Target, Extracellular membrane protein CFEM domain-containing protein: MKYSFIVAATGFALSLAAELQPWKSGPGGTEEECKKLSLQKARECFDSHEARPATEPKLPWQDGEWKANPRQFKLCNDTHSNPNFKFRPILEQFCGTEIYCNLFDQDKTRVDGLFKSTKHCLDSHEAAP

Starting minibinder: SDLFTEKEKKKVLKEIKKAKKKKDLEKLEEIQEDLLKEAVKTRKKLKKDPDDDELLDALQNAMEALIEAFKVYDEVEAELQ

Co-folded model of the target and the binder:
């Protein structure tokens, strides 16, 4: 939050909570605009906004392509367990929604900040089949 | 072939090392984005041919280089603090 308001927020003599921008739903909204940025800047962008609301469409649950091949399984297991790994959205299709969502509680510095918690992430997806 | 081979991985690792010495965070971000594009391209090919060992090798090479680029970025950022 602090970095997103250094220049523009100095004139605001408020507030007890961090001043968050409202979430803009739909095409051209907050999700699309923040996702364009590098991982750290995307996280700062999402952190400056209210949480992705429950009224946004549910995202499809992805089982992950890793189940099709033992080498893909090993790659996903090795990459998400590596503390230097930063999860990028392409890997959700590869490693699955469960691995992606779990990172939000495990280490937020390794994800894009789209969700506030593992629960928020899981609730924002369709149920696992 | 156009795949991200071990040879290409070694070239990128040398670029990461050079950017580390120059403490060039902007270059490190550029390298990360290029590696992500490489991973996306390879994953699209894997959807058609999920057991192709050359594609799996290429994806692994891109992911390993990407992990190094993330690590070095964090190290340089910490030194500049």
């Amino acid at each position: 939050m602090k970095y997103s308001f250094i220049v523009a927020a100095t004139g605001f003599a408020l507030s007890l909570a961090a001043e968050l921008q409202p979430w803009k739903s739909g095409p051209g909204g907050t999700e699309e605009e923040c996702k364009k940025l590098s991982l750290q800047k995307a996280r700062e962008c999402f952190d400056s906004h209210e949480a992705r609301p429950a009224t946004e469409p549910k995202l499809p649950w992805q089982d992950g392509e890793w189940k099709a091949n033992p080498r893909q399984f090993k790659l996903c297991n090795d990459t998400h367990s590596n503390p230097n790994f930063k999860f990028r959205p392409i890997l959700e299709q590869f490693c699955g929604t469960e691995i992606y969502c779990n990172l939000f509680d495990q280490d937020k510095t390794r994800v894009d900040g789209l969700f506030k918690s593992t629960k928020h992430c899981l609730d924002s997806h369709e149920a696992a089949p | 072939s156009d795949l991200f081979t071990e040879k290409e991985k070694k070239k990128v690792l040398k670029e990461i090392k050079k950017a580390k010495k120059k403490k060039d965070l902007e270059k490190l971000e550029e390298i990360q984005e290029d590696l992500l594009k490489e991973a996306v391209k390879t994953r699209k090919k894997l959807k058609k041919d999920p057991d192709d060992d050359e594609l799996l090798d290429a994806l692994q090479n891109a992911m390993e280089a990407l992990i190094e680029a993330f690590k070095v970025y964090d190290e340089v950022e910490a030194e500049l603090q």

Every structure here is a prediction, and each binding outcome is computed from the modelled interface rather than measured.

## Design 1

Q: Relative to the starting binder, is D53E/M63F/F70N predicted to bind the target more tightly or more loosely?

A: More tightly. On the binder's third helix, M63 lies against target T79 and F85, and F63 also reaches L75 and F94, plausibly filling this hydrophobic patch better. N70 gives up F70's contact with target F85 but stays against K86 and hydrogen-bonds to the N84 backbone. E53 preserves the salt bridge to target R71. Elsewhere, binder E33 and Y73 pick up target S38 and Q40, respectively. No mutation can be credited alone, and all three enter the reference, the best design so far.

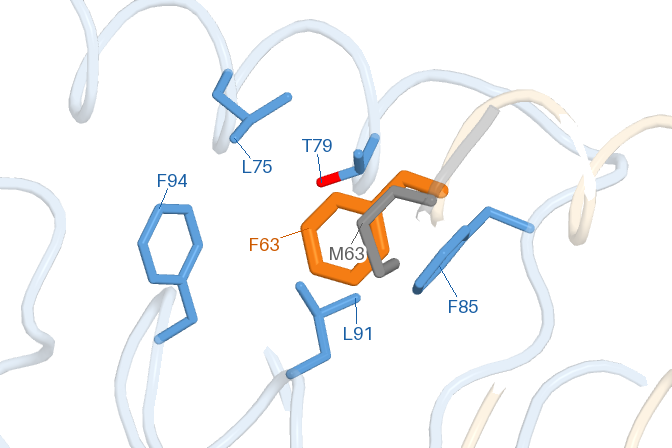
M63F beside target L75, T79, F85, L91 and F94, with the old side chain gray, the new one orange and target residues blue. Dashes in these pictures mark polar contacts in a single prediction; the description keeps to bonds found in a majority of the models.

## Design 2

Q: Characterise the predicted binding outcome of L66M.

A: Improved binding in the model. On the third helix, L66 rests against target F85, whereas M66 only grazes N84. Its neighbour I67 gains contact with target N84. Flexible methionine may let this stretch settle better, though the contacts do not clearly explain the gain. L66M is carried forward.

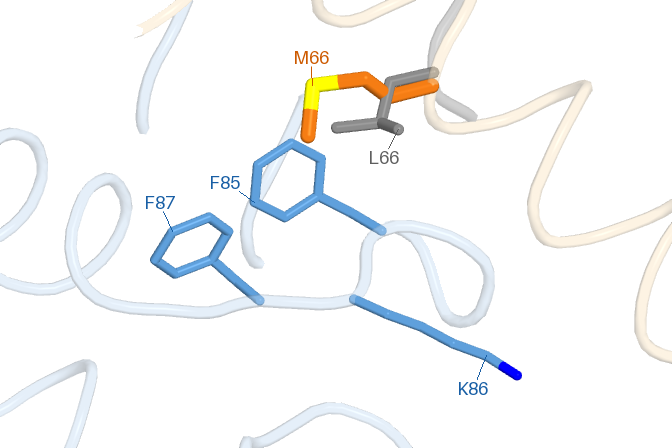
L66M beside target F85, K86 and F87.

## Design 3

Q: In what direction, if any, would L56I move predicted binding?

A: Upward. Both isomers, early in the third helix, lie against target R71 and Q72, and binder R43 actually loses its hydrogen bond to target Q93. The contacts leave this improvement unexplained. L56I joins the reference.

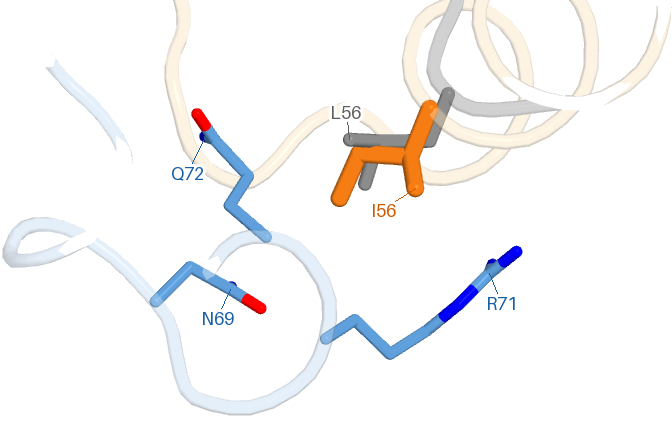
L56I beside target N69, R71 and Q72.

## Design 4

Q: What's the modelled binding outcome of L36I?

A: A reduction. From the binder's second helix, L36 leans on target R88 and I90, while I36 loses both and just brushes P89. Branching close to the backbone may make isoleucine the wrong shape for this site. The reference keeps L36.

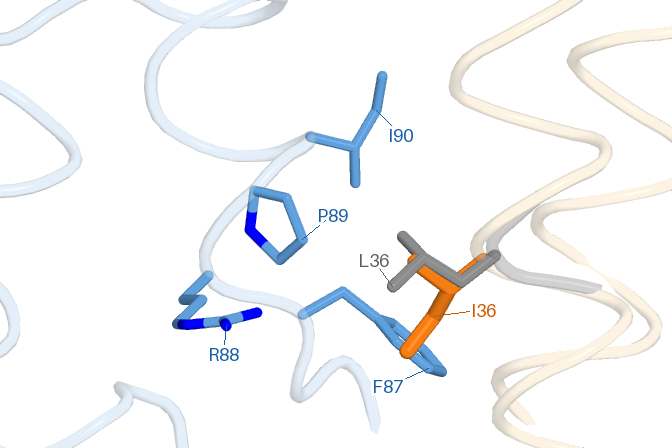
L36I beside target F87, R88, P89 and I90.

## Design 5

Q: Relative to the reference, is E33D/L36A/V40D a tighter or a looser predicted binder?

A: Tighter. All three mutations sit on the second helix. D33 keeps E33's contact with target S38 and salt bridge to R88, but loses the hydrogen bond to the L39 backbone. A36 retains target R88 and releases I90. V40 only skims target I90, and D40 skims I90 and Q93. Binder K47 gains a salt bridge to target E65, so shorter side chains may let the helix reseat favorably. The three are carried forward together.

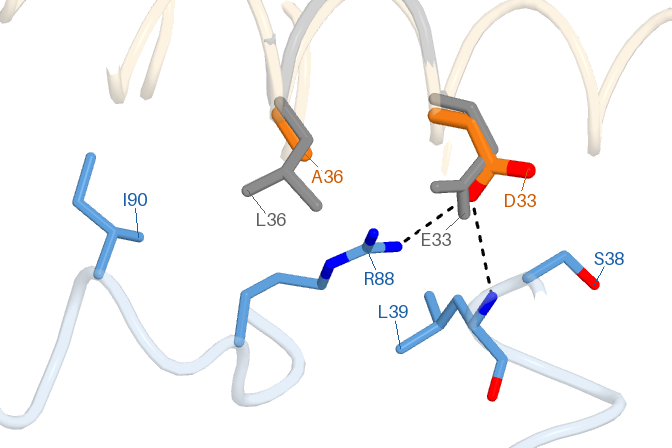
E33D and L36A beside target S38, L39, R88 and I90.

## Design 6

Q: Characterise the predicted binding outcome of F63Y/Y73F/D74A.

A: Strongly impaired binding in the model. Y63 keeps most of F63's hydrophobic partners but loses target L75. F73 no longer holds target Q40, and A74 cannot form D74's salt bridge to target K86. The binder shifts, and its D33 and A36 lose target R88. A hydroxyl in a greasy patch and a missing charge pair are both plausible costs. The reference stands.

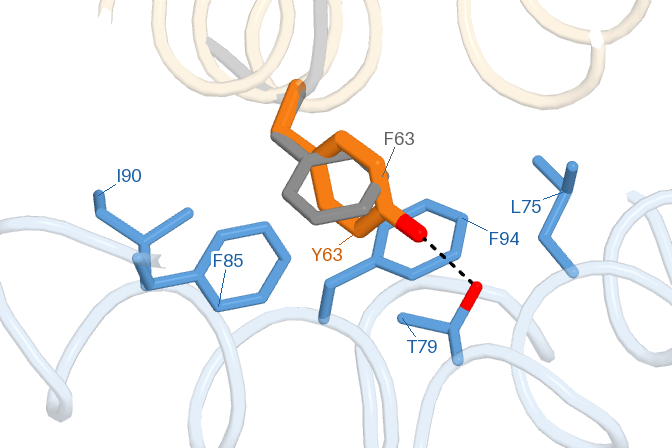
F63Y beside target L75, T79, F85, I90 and F94, with the old binder laid onto the new pose.

## Design 7

Q: In what direction, if any, would D33Y/K47M/E53D move computed binding?

A: Downward. Y33 hardly reaches target R88, giving up D33's salt bridge there and its contact with S38. M47 still lies against target E65 but has no charge to pair with it. D53 keeps the salt bridge to target R71, though binder Q60 loses its hydrogen bond to that arginine. The lost charge pairs are the likeliest cause, and the mutations are discarded.

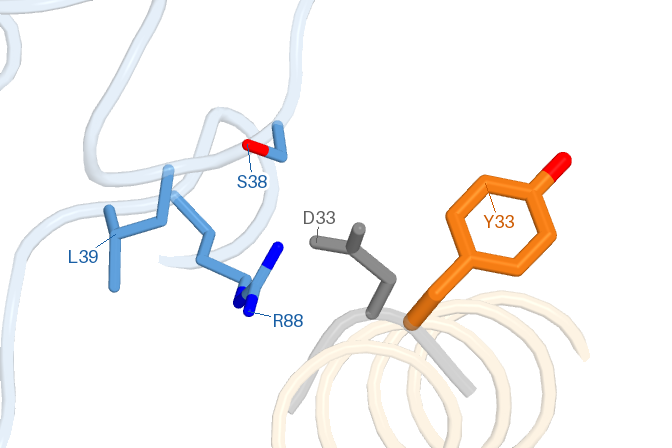
D33Y beside target S38, L39 and R88.

## Design 8

Q: What's the predicted binding outcome of E29Q?

A: No meaningful shift. On the second helix, E29 hydrogen-bonds to target S38 and forms a salt bridge with K41. Q29 keeps S38 and trades the salt bridge for a hydrogen bond to Q40. A neutral polar side chain apparently serves about as well here. The reference retains E29.

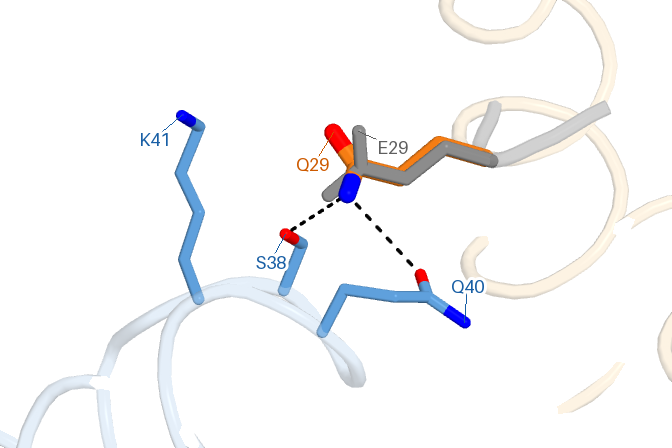
E29Q beside target S38, Q40 and K41.

## Design 9

Q: Is E29Y/L46Y/N70W expected to bind more tightly or more loosely than the reference?

A: Far more loosely, and the model cannot place the binder reliably. In the reference, E29 engages target S38 and K41, L46 rests on Q72, and N70 hydrogen-bonds to the N84 backbone. Large aromatic rings may crowd these polar sites, but no single culprit can be identified. None is kept.

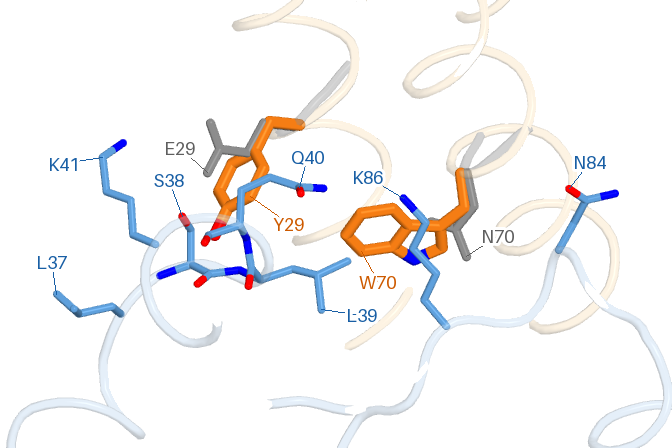
N70W and E29Y with target L37, S38, L39, Q40, K41, N84 and K86, the variant laid onto the earlier design's pose.

## Design 10

Q: Characterise the modelled binding outcome of R43L/I67F/D74S.

A: Severely impaired binding, with no trustworthy predicted pose. In the reference, R43 on the second helix forms a salt bridge with target E65, hydrogen-bonds to Q93 and lies along I90. Leucine can supply neither polar interaction. Serine likewise cannot replace D74's charge opposite target K86, and phenylalanine may be too bulky where I67 meets target N82, N84 and F85. The reference is unchanged.

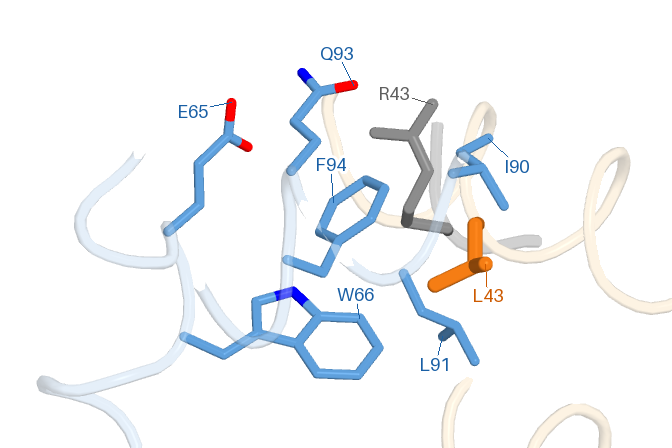
R43L beside target E65, W66, I90, L91, Q93 and F94.

## Design 11

Q: In what direction, if any, would E29M/D57E/L59G move predicted binding?

A: Sharply downward, leaving the binder's placement uncertain. Methionine lacks the polar tip that E29 offers target S38 and K41. E57 retains the charge that D57 pairs with target R71. Glycine removes the side chain that L59 sets against target L75 and F94 and tends to weaken helices, making it a likely but unproven cause. All three are dropped.

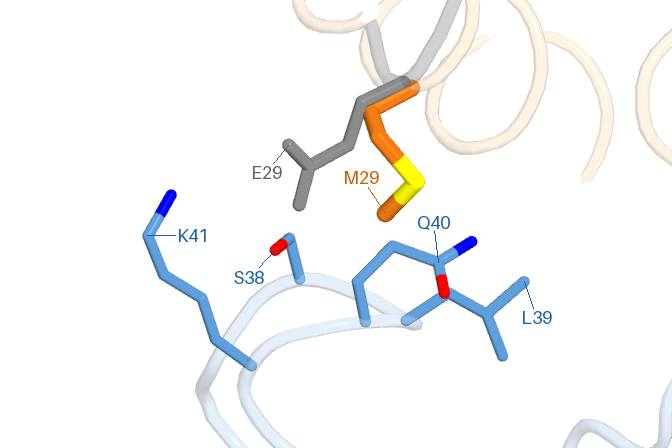
E29M beside target S38, L39, Q40 and K41, the variant laid onto the earlier design's pose.

## Design 12

Q: What's the computed binding outcome of A39M?

A: A reduction. On the second helix, A39 scarcely meets target I90, while M39 presses against both F85 and I90. However, binder A36 loses target R88 and binder I67 loses target N84. The extra bulk may prop the surfaces apart, costing more than it adds. A39 stays.

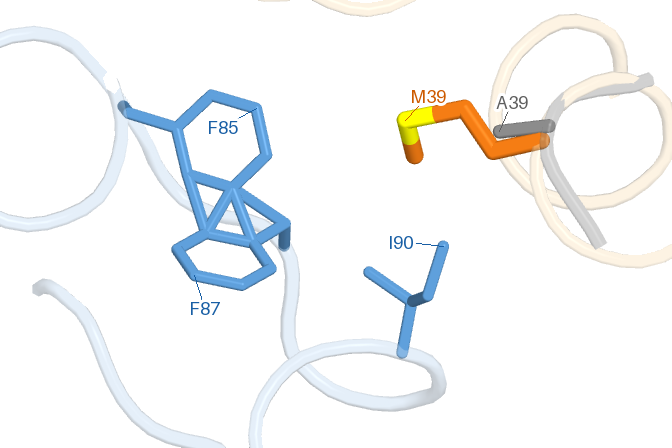
A39M beside target F85, F87 and I90.

## Design 13

Q: Relative to the reference, is L59P a tighter or a looser predicted binder?

A: Much looser, and no dependable pose emerges. L59 sits within the third helix, against target L75 and F94. Proline lacks both leucine's reach and the backbone NH needed for helical hydrogen bonding, so it probably disturbs the helix as well as the hydrophobic contact. The reference keeps L59.

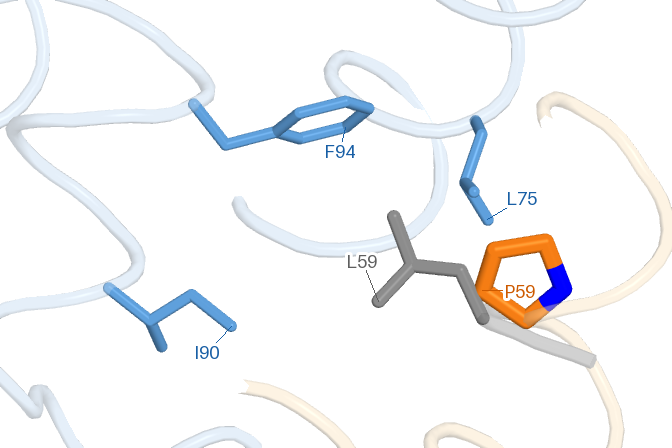
L59P beside target L75, I90 and F94, the variant laid onto the earlier design's pose.

## Design 14

Q: Characterise the predicted binding outcome of D33Y/L59V/Y73D.

A: Impaired binding in the model. V59 still meets target L75 and F94, but Y33 loses target S38 and R88, and D73 loses target Q40. Binder Q32, D40 and F63 gain contacts with target R88, I90 and L91, respectively. Meanwhile binder E29 loses its salt bridge to target K41, and binder I67 and N70 lose their links to target N84. The losses seem to outweigh the gains, and the reference stands.

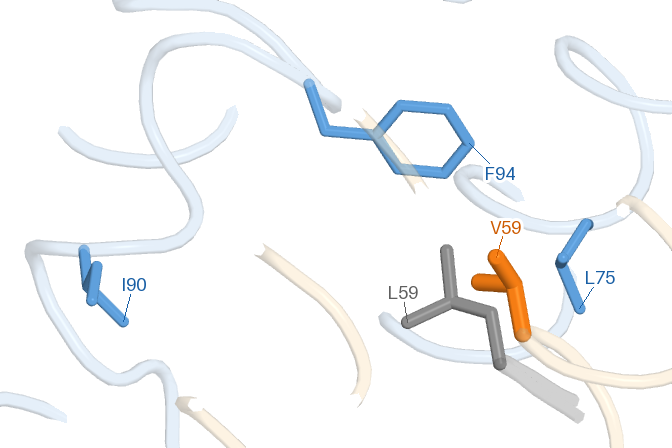
L59V beside target L75, I90 and F94.

## Design 15

Q: In what direction, if any, would L46N/P50S/K71T move modelled binding?

A: Downward. N46 replaces leucine's nonpolar contact with target Q72 with a hydrogen bond. In the loop between the second and third helices, P50 rests on target A68 and hydrogen-bonds through its backbone to Q72, whereas S50 bonds to N69 instead. T71 has only a faint contact with target N84, where K71 lies snugly. Poorer surface fit and a floppier loop may both contribute. None is adopted.

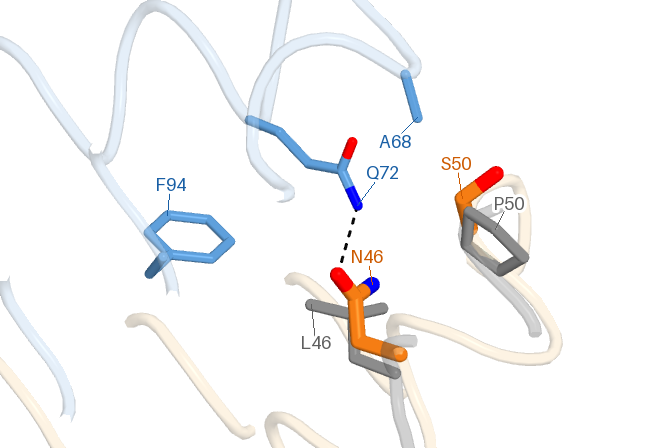
P50S and L46N beside target A68, Q72 and F94.

## Design 16

Q: What's the predicted binding outcome of K47Y/F63L/D74G?

A: A large reduction, with no credible docked arrangement. The mutations remove the charges that K47 and D74 pair with target E65 and K86. Leucine also offers less surface than F63 to the patch of target L75, T79, F85, I90 and F94. Any of these could matter, and the reference is retained.

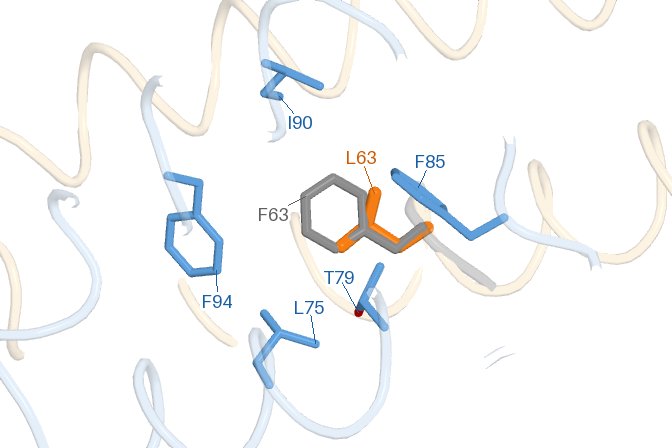
F63L beside target L75, T79, F85, I90 and F94, the variant laid onto the earlier design's pose.

## Design 17

Q: Is D57N expected to bind more tightly or more loosely than the reference?

A: Neither; predicted affinity roughly matches the reference. On the third helix, D57's salt bridge to target R71 becomes a hydrogen bond from N57, and binder D33 slips away from target S38. The charge may be dispensable because binder E53 also pairs with that arginine. D57 stays.

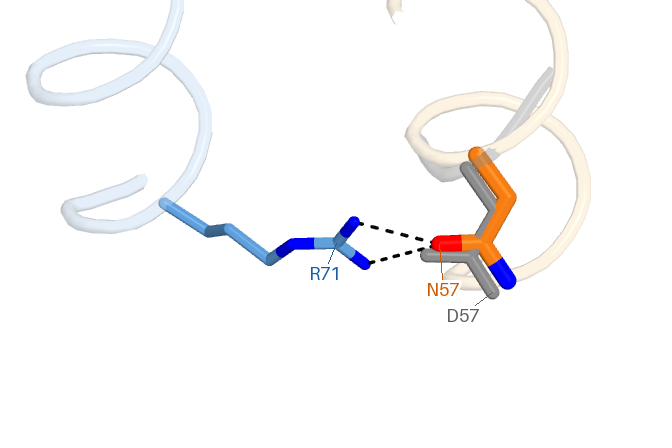
D57N beside target R71.

## Design 18

Q: Characterise the computed binding outcome of Q32S/L46H/K71N.

A: Greatly impaired binding, and the predicted pose is unreliable. In the reference, Q32 hydrogen-bonds to target Q40, L46 lies against target Q72, and K71 lies against target N84. Serine and asparagine may be too short, and histidine may fit poorly, but their effects cannot be separated. The mutations are set aside.

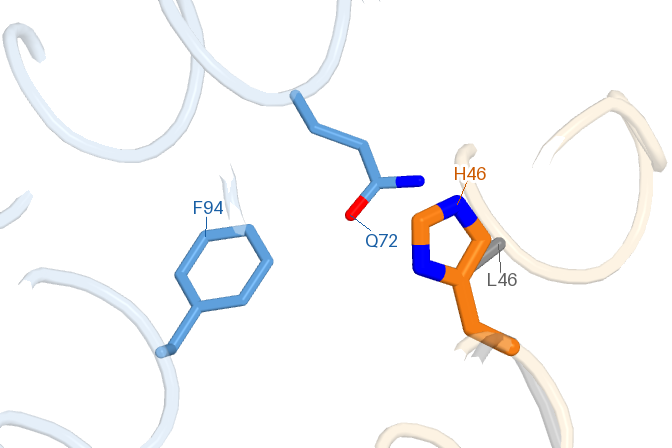
L46H beside target Q72 and F94, the variant laid onto the earlier design's pose.

## What the predictions favor

The best design overall is design 5, which carries E33D/L36A/V40D/D53E/L56I/M63F/L66M/F70N. It has a confidently modelled interface and is predicted to bind far better than the starting binder.

Final sequence: SDLFTEKEKKKVLKEIKKAKKKKDLEKLEEIQDDLAKEADKTRKKLKKDPDDEELIDALQNAFEAMIEANKVYDEVEAELQ

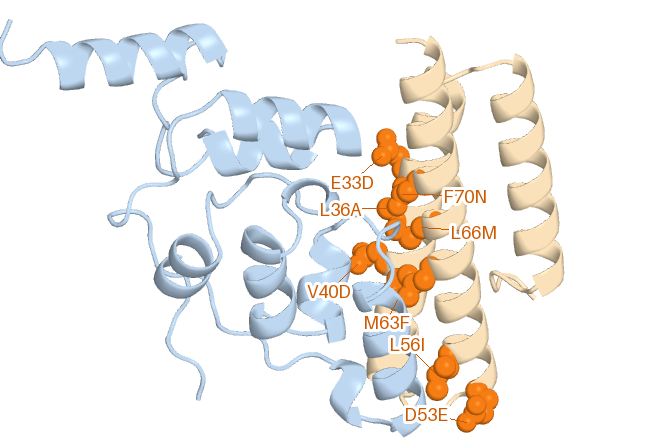
The whole final complex, with the target pale blue, the binder pale orange and side chains that differ from the start as orange spheres.

The predictions favor a hydrophobic centre on the binder's third helix. L59 and F63 cover the patch formed by target L75, T79, F85, I90 and F94, while M66 and I67 lie against target F85. Beside this centre, isoleucine at binder position 56 outperforms leucine against target R71 and Q72.

Around it, they favor complementary charges: binder D33 opposite target R88, R43 and K47 opposite target E65, E53 opposite target R71, and D74 opposite target K86. Binder positions 29 and 57 tolerate a neutral amide that still hydrogen-bonds. The best design also sets L46 and P50 against target Q72, N70 and K71 against target N84, and Q32 and Y73 against target Q40.

Single mutations argue against isoleucine at binder position 36, methionine at 39 and proline at 59. Alanine at 36 and 39 is the favored arrangement. Other warnings are less certain because the mutations come in groups, but predicted binding falls in every design that replaces F63 or L46, puts tyrosine at 33, or removes the charge at 43, 47 or 74.